# Reshaping a Nanobody's Grip on a DUF4440 Domain-Containing Protein

The target is a DUF4440 domain-containing protein from Lewinellaceae; the sequence may be one domain of it.

Target sequence: MLKKILLPAILLAATCACKNTTQPTSGPDPQPTTTPAQDQAAAQQLIQDIFDNVWSGTDTSYVSRYQTEDFVLLEHGEIWTNDTIRNYQLRKLANARPDQDRRLNSFDFFRAEQNGDEIWMAYHNRGHWVNTEGDTTFSMGWLESAVAKRYEEGWKLRMMHSTRLPR

Starting nanobody: QVQLQESGGGLVQAGGSLRLSCTYSGQTSSIGAVGWFRQAPGKERETVATIDFGDGETQYADAVKGRFTISRDNAKDTVYLEMNSLKPEDTAVYYCASMGASVAQGRWSNWGQGTQVTVSS

Predicted starting complex, target first:
């Protein structure tokens, strides 16, 4: 009778080991591990931070903070690299105007799947352009997927594929 | 590069109707959205209506909601602004502009030369 339950007990131990608690901490570290839910929330926040600071910003230091050195965006038959993105940010800074609308992005994640230190996500992305009076003057949507990877310093985005809604 | 050209402006009496056309050419697959804008003398340019080329979503300024309609005819590479119940306050030069499809986009560009709309009382 206990042998029939032994598989569930081993499965419980295996499921505890399979909870994908944080992989970046060293084995002897007493610090708490992250849960899959915490990891997915961190990866989703990374997407928000990239749009706020990389695509809507002009400070090139955020590129290496949030994106891997080999990061690519694939979009409409084009490849964007970190160098392309930094050059875009510098051109945007050079052409900034004081009355320019500000873009704010929001996301609806409908897929997220973790495999070890990597999370792939699929989501709707909607940009809202807001004038100095706070009115939305325009909005635009994308359908996107992305892969984030855990490093010692935090999660970074490895790739993004973006297309317009609907295609 | 994308080129935009407006047409269809003119003189119309208050309460009347007019349809503006914005024809786009060049690298048109790169267009993510088109917007109509207007500028009256001594005023700042303002957004009138926009259409997203991806999902067809439209946005209107409060002053024109219910009177103006933006639409796209992809077969003719044209975006229209149908203006009904026109008021003297709608008198302005009307411009169209495009925004690219990339997540990198944050600016209206490729502005046309404008077309005058004059609404007489």
């Amino acid at each position: 009778m206990l042998k029939k339950i032994l598989l569930p007990a081993i499965l419980l131990a295996a499921t505890c080991a399979c909870k994908n608690t944080t992989q970046p901490t060293s084995g002897p570290d007493p610090q708490p591990t992250t849960t899959p839910a915490q990891d997915q929330a961190a990866a989703q926040q990374l997407i928000q931070d990239i749009f706020d600071n990389v695509w809507s910003g002009t400070d090139t230091s955020y590129v290496s903070r949030y994106q891997t050195e080999d990061f690519v965006l694939l979009e409409h038959g084009e490849i964007w690299t970190n160098d392309t993105i930094r050059n875009y940010q510098l051109r945007k800074l050079a052409n900034a105007r004081p009355d320019q609308d500000r873009r704010l992005n929001s996301f609806d994640f409908f897929r997220a799947e973790q495999n070890g230190d990597e999370i792939w996500m699929a989501y709707h992305n909607r940009g809202h352009w807001v004038n100095t009076e706070g009115d939305t003057t325009f909005s635009m949507g994308w359908l996107e997927s992305a892969v984030a990877k855990r490093y010692e310093e935090g999660w970074k985005l490895r790739m993004m594929h973006s297309t317009r809604l609907p295609r | 590069q994308v080129q935009l050209q407006e047409s269809g402006g003119g003189l119309v009496q208050a309460g009347g109707s007019l349809r503006l056309s914005c024809t786009y050419s060049g690298q048109t697959s790169s267009i993510g959205a088109v917007g109509w804008f207007r500028q009256a003398p001594g005023k700042e340019r303002e957004t009138v209506a926009t259409i997203d080329f991806g999902d067809g979503e439209t946005q209107y300024a409060d002053a024109v909601k219910g009177r103006f309609t933006i639409s796209r005819d992809n077969a003719k590479d044209t975006v229209y602004l149908e203006m009904n119940s026109l008021k003297p306050e709608d008198t302005a030069v009307y411009y169209c502009a495009s925004m690219g499809a990339s997540v990198a986009q944050g600016r209206w560009s490729n502005w046309g030369q404008g077309t005058q709309v004059t609404v007489s009382s």

Both the structures and the binding outcomes described here are computer predictions, not laboratory measurements.

## 1. D55N + S102T

The first candidate is compared with the starting design, which serves as the baseline. Binder residues are numbered sequentially along the chain. D55, in CDR2, packs against target P166, while S102, in CDR3, hydrogen-bonds to target E75. The paired substitution is predicted to be harmless, with no real gain, so the baseline stays. N55 still packs against P166, and T102 rests on E75 without the hydrogen bond. Both replacements stay close in size to the originals, which probably explains the small effect.

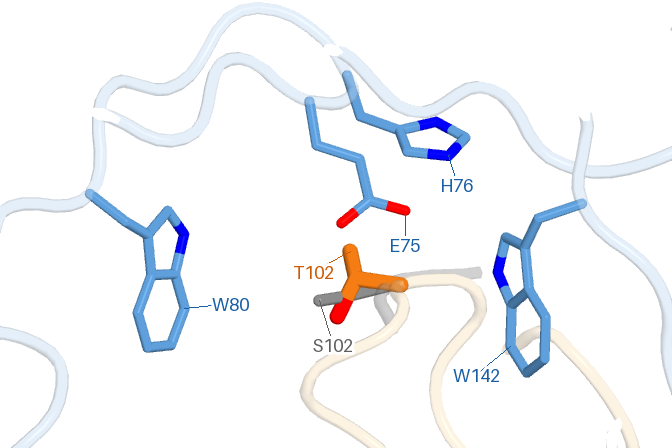
Close-up of S102T near target residues E75, H76, W80 and W142, with the old side chain in gray, the new one in orange and the target in blue. Dashes in these pictures mark polar contacts in a single prediction; the description keeps to bonds found in a majority of the models.

## 2. A104P + G106A

Both substitutions fall in CDR3. A104 packs against target W55 and W80, and its backbone hydrogen-bonds to target Y88. G106, lacking a side chain, makes only slight contact with target Y88 and W129. The candidate is predicted to boost binding, and both changes enter the baseline. P104 keeps the backbone hydrogen bond and now touches target L73 and Y88 as well as the two tryptophans; A106 packs against target W129 and W142. Added nonpolar surface among aromatic residues is a likely reason, though the pair does not show which change matters more.

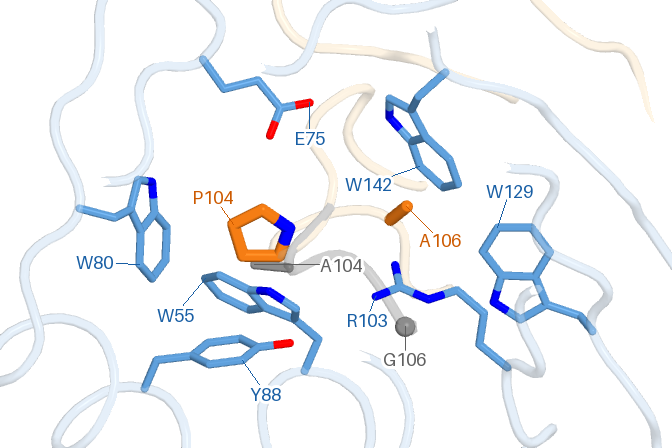
Close-up of A104P and G106A beside target residues W55, E75, W80, Y88, R103, W129 and W142.

## 3. A101S + V103P

Two more CDR3 positions change. A101 packs against target H76 and R164, and its backbone hydrogen-bonds to target W142. V103 packs against target F51, W55, E75 and W142, with backbone hydrogen bonds to E75 and R103. This candidate, too, is predicted to be helpful, and S101 and P103 are carried forward. S101 keeps all its predecessor's contacts. P103 gives up W55 and E75, keeps F51, W142 and the bond to R103, and reaches target S162. Elsewhere, binder F37 and R45 now engage target Q100. Those framework contacts may contribute, but the modelled contacts alone do not settle the cause.

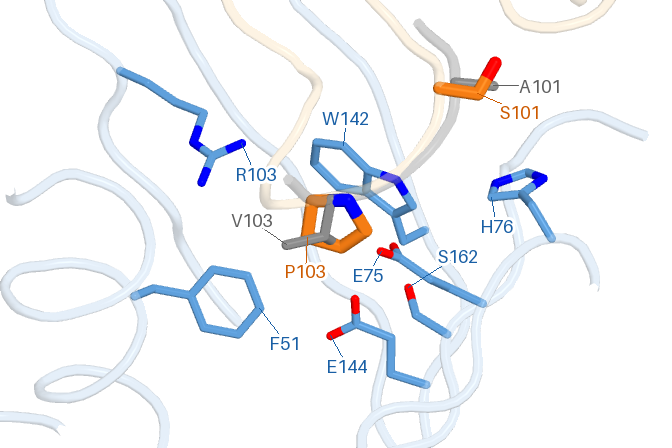
Close-up of V103P and A101S near target residues F51, E75, H76, R103, W142, E144 and S162.

## 4. Q59T + P103S

Q59, in CDR2, packs against target T137 and hydrogen-bonds to the backbone of T136. P103 holds the CDR3 contacts just described. Swapping both leaves predicted binding essentially unchanged, and the baseline keeps Q59 and P103. T59 hydrogen-bonds to the backbone of target T137 instead. S103 loses S162 but gains hydrogen bonds to target E75 and E144. A small polar side chain can evidently be accommodated beside these acids in the model, yet the extra bonds bring no predicted advantage.

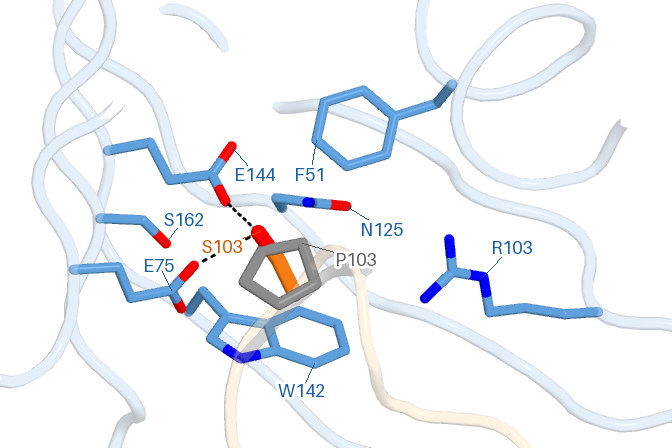
Close-up of P103S near target residues F51, E75, R103, N125, W142, E144 and S162.

## 5. G54L + Q105L

G54, in CDR2, lies near target R164 and P166 with little contact. Q105, in CDR3, packs against target W80. With leucine at both positions, the candidate is predicted to improve binding, and both leucines join the baseline. L54 packs against target R164, L165 and P166, while L105 covers W80 and Y88. Binder D55 also gains a hydrogen bond to the backbone of target R167. Leucine's nonpolar bulk plausibly suits both surfaces, but the two contributions cannot be separated.

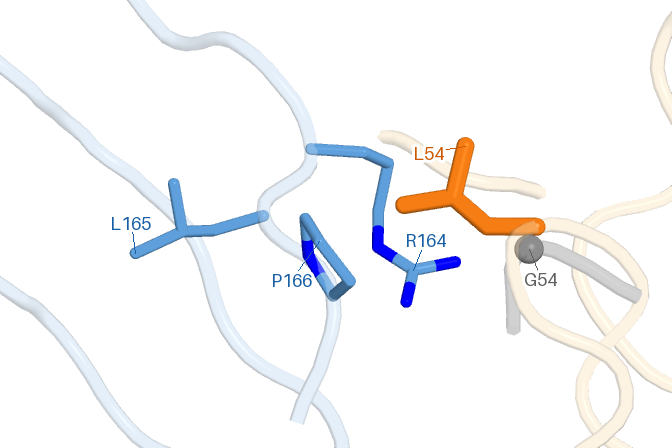
Close-up of G54L near target residues R164, L165 and P166.

## 6. S29F + V34M

Both CDR1 residues lack a steady contact with the target in the baseline. Replacing them is predicted to be neutral, so S29 and V34 remain. F29 now packs against target H76 and forms a backbone hydrogen bond to it, whereas M34 still finds no steady partner. Position 29 probably lies at the margin of the interface, where even a large aromatic side chain adds little.

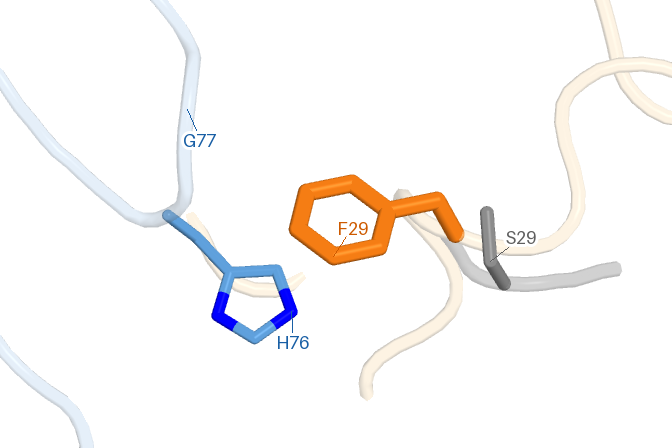
Close-up of S29F near target residues H76 and G77.

## 7. T58A + P103D

T58, in CDR2, has only a glancing contact with target R167. P103 packs against target F51, W142 and S162, and its backbone hydrogen-bonds to target R103. The combination is predicted to be severely harmful, and the baseline stands. The model gives no reliable placement for this candidate, so its contacts cannot be read. A likely contributor is the negative charge of D103 close to target E75 and E144, the acids that S103 reached earlier. T58A is not tested alone.

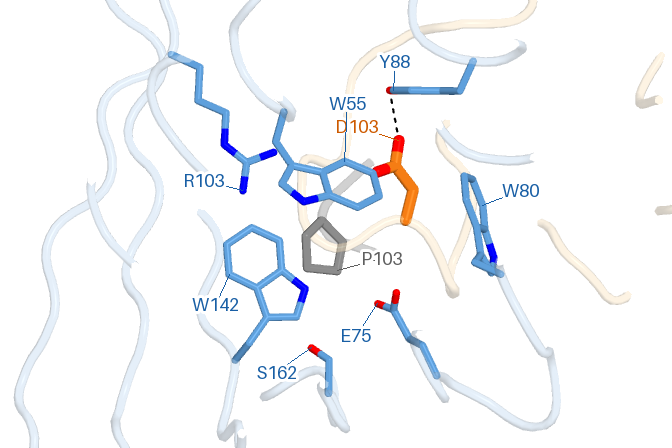
Close-up of P103D near target residues W55, E75, W80, Y88, R103, W142 and S162.

## 8. T50E + T58L

In CDR2, T50 packs against target F138, and T58 again has little contact beyond a brush with target R167. Together, the substitutions are predicted to diminish binding drastically; neither is kept. No dependable pose emerges, leaving the new contacts unknown. Placing a charged glutamate against the nonpolar ring of F138 is a reasonable suspect, although L58 may also play a part.

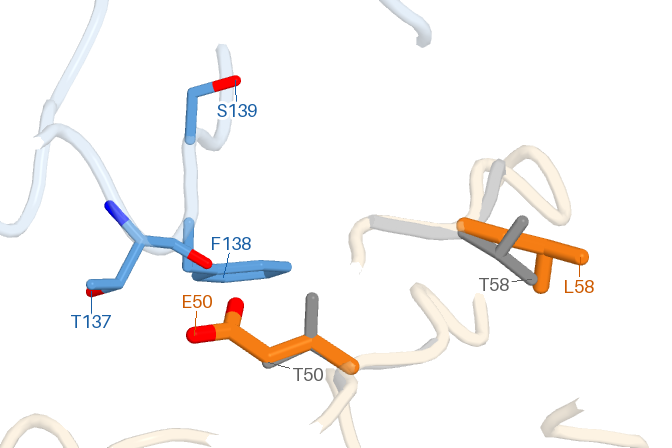
Close-up of T50E and T58L laid onto the earlier design's pose, near target residues T137, F138 and S139.

## 9. G100T + W108F

G100 and W108 belong to CDR3. G100 grazes target M140, while W108 packs against target Q100 and F138. The candidate is predicted to be strongly harmful, so both original residues stay in the baseline. T100 has no more contact than glycine did. F108 retains F138 but loses Q100, and binder F37 and R45 lose their contacts with Q100 too. Phenylalanine's smaller aromatic surface may be insufficient here, though G100T could share the blame.

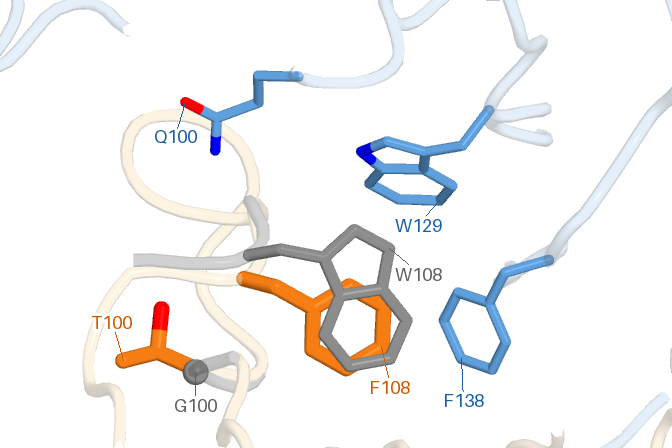
Close-up of W108F and G100T near target residues Q100, W129 and F138.

## 10. S101N + R107I

S101 packs against target H76 and R164, with a backbone hydrogen bond to W142. R107, also in CDR3, forms a salt bridge with target D99 and packs against target K92, despite their like charges. This pair is predicted to be harmful, though less so than the preceding candidate, and the baseline is unchanged. N101 keeps the old contacts and adds a hydrogen bond to R164. I107 still packs against K92 but cannot pair with D99. Losing that charge pairing is the likelier explanation, and the contacts of binder F37 and R45 with target Q100 disappear as well.

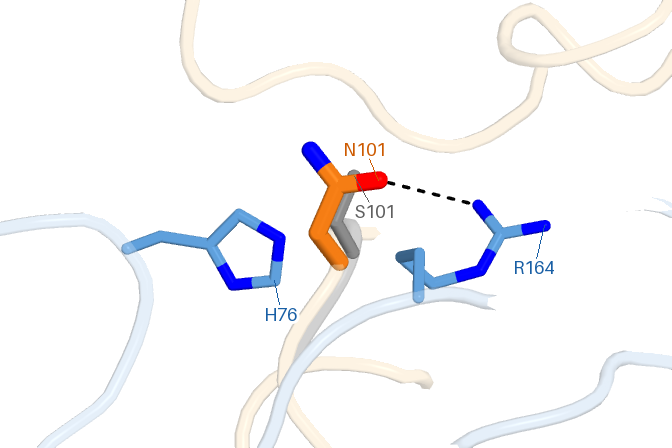
Close-up of S101N near target residues H76 and R164.

## 11. D55M + A106W

D55 packs against target P166 and hydrogen-bonds to the backbone of R167. A106 packs against target W129 and W142, with a backbone hydrogen bond to R103. Predicted binding falls sharply when both change, and neither is adopted. The model no longer places the binder reliably. Tryptophan is far larger than alanine and may not fit between the existing partners; D55M also removes a polar, charged group, so the cause remains shared.

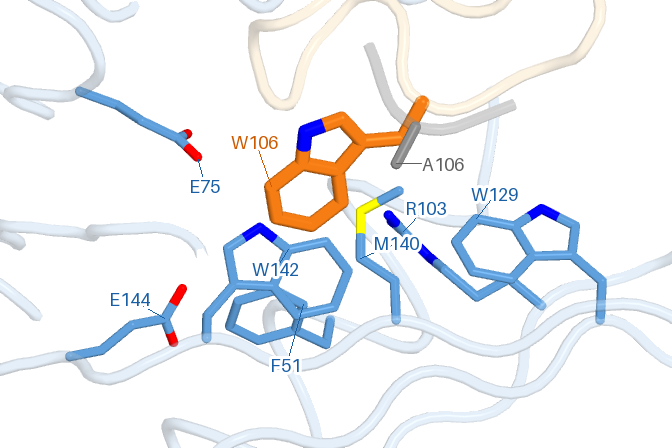
Close-up of A106W near target residues F51, E75, R103, W129, M140, W142 and E144.

## 12. S102T + P103L

S102 hydrogen-bonds to target E75 and packs against it. Its neighbor P103 contacts target F51, W142 and S162. Changing both is predicted to be harmless but no improvement, so the baseline keeps S102 and P103. T102 loses the hydrogen bond while packing against E75 and H76. L103 gives up S162 but touches F51, W55, L73, E75 and W142, with backbone hydrogen bonds to E75 and R103. Leucine's nonpolar side chain appears compatible with this largely aromatic patch, even if its broader contact earns nothing extra.

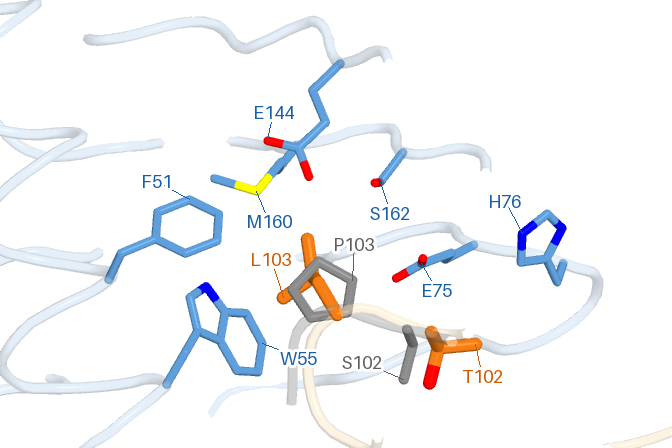
Close-up of P103L and S102T near target residues F51, W55, E75, H76, E144, M160 and S162.

## 13. T50L + P104G

T50 packs against target F138. P104 packs against target W55, L73, W80 and Y88, and its backbone hydrogen-bonds to Y88. The double substitution is predicted to be profoundly harmful, leaving the baseline as it was. L50 still packs against F138, but G104 has only faint contacts and loses the backbone bond. The missing nonpolar side chain at 104 is a probable cause; T50L cannot be cleared, since binder T47 also loses its contacts with target D101 and T137.

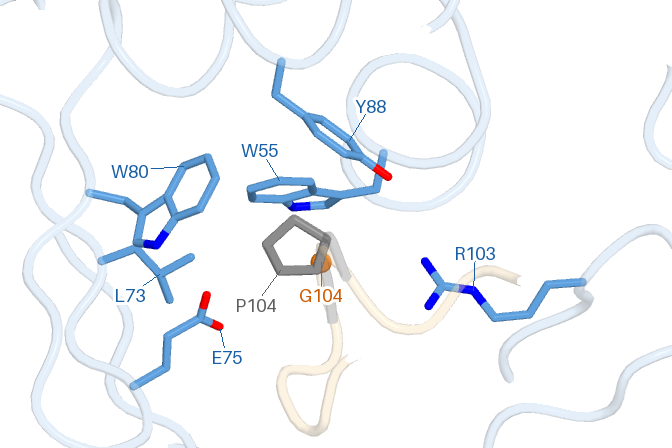
Close-up of P104G near target residues W55, L73, E75, W80, Y88 and R103.

## 14. D52N + S102R

D52, in CDR2, forms a salt bridge with target R164. S102 contacts target E75 through packing and a hydrogen bond. This candidate is predicted to weaken binding greatly, and the baseline retains both residues. N52 packs against target F138 but, being neutral, cannot replace the salt bridge. R102 finds a new one with target E78 and packs against E75 and E78. The loss at 52 plausibly outweighs that gain, though the larger R102 may disturb the fit.

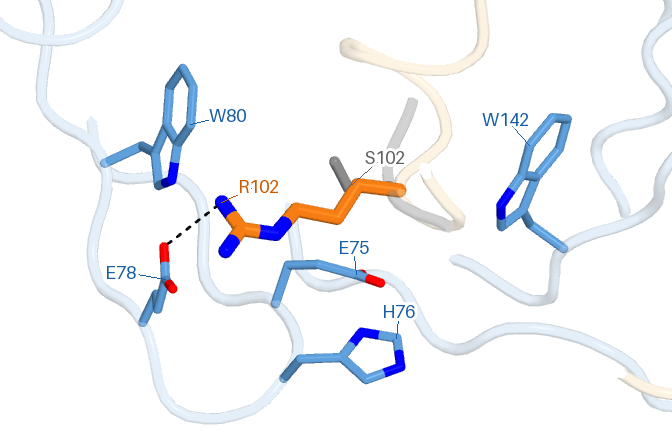
Close-up of S102R near target residues E75, H76, E78, W80 and W142.

## 15. A33K + D52Y

A33, in CDR1, packs against target F138, and D52 again pairs with target R164. Replacing both is predicted to be gravely harmful, so neither change is accepted. Without a trustworthy pose, the new contacts cannot be described. D52Y removes the negative charge that complements R164, a likely part of the problem, while the long, charged K33 may add to it.

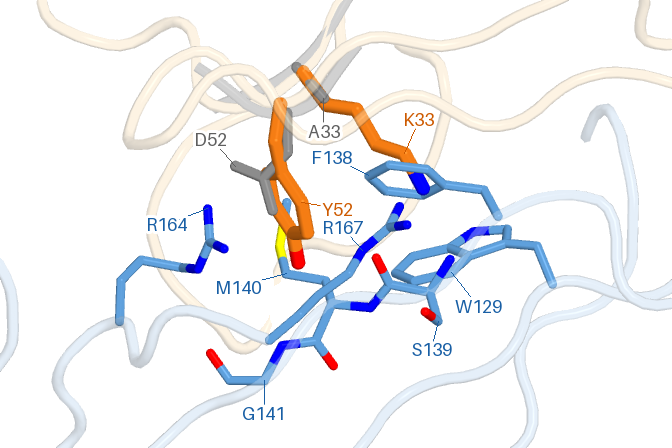
Close-up of D52Y and A33K laid onto the earlier design's pose, near target residues W129, F138, S139, M140, G141, R164 and R167.

## The Final Design

The best design combines G54L, A101S, V103P, A104P, Q105L and G106A, and is predicted to bind far better than the starting nanobody.

Final nanobody: QVQLQESGGGLVQAGGSLRLSCTYSGQTSSIGAVGWFRQAPGKERETVATIDFLDGETQYADAVKGRFTISRDNAKDTVYLEMNSLKPEDTAVYYCASMGSSPPLARWSNWGQGTQVTVSS

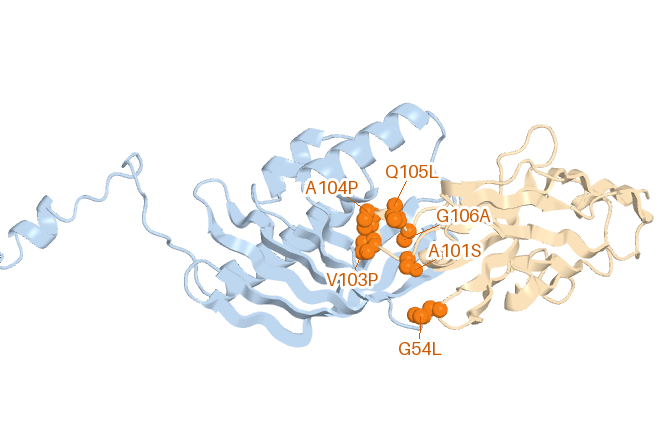
The whole final complex, with the target in pale blue, the binder in pale orange and the side chains that differ from the start shown as orange spheres.

## What This Target Wants from a Binder

The predictions favor a CDR3 that lays compact, nonpolar side chains against the target's aromatic patch. Proline at 104 suits W55, L73, W80 and Y88; glycine there accompanies a steep predicted loss. Alanine at 106 fits beside W129 and W142, whereas tryptophan appears in a failing pair. Position 103 seems to accept proline, serine or leucine, but an acid near E75 and E144 looks risky.

Around this patch, charge matters. The predictions favor an acid at 52 facing R164, and arginine at 107 facing D99. Tryptophan at 108 appears preferable to phenylalanine against Q100 and F138. In CDR2, leucine at 54 complements R164, L165 and P166, while threonine at 50 is the safest choice tried beside F138. At 102, serine and threonine both seem acceptable; arginine is doubtful.

Every candidate carries two substitutions, so these lessons remain provisional: a poor partner can hide a harmless change, and a good one can flatter it.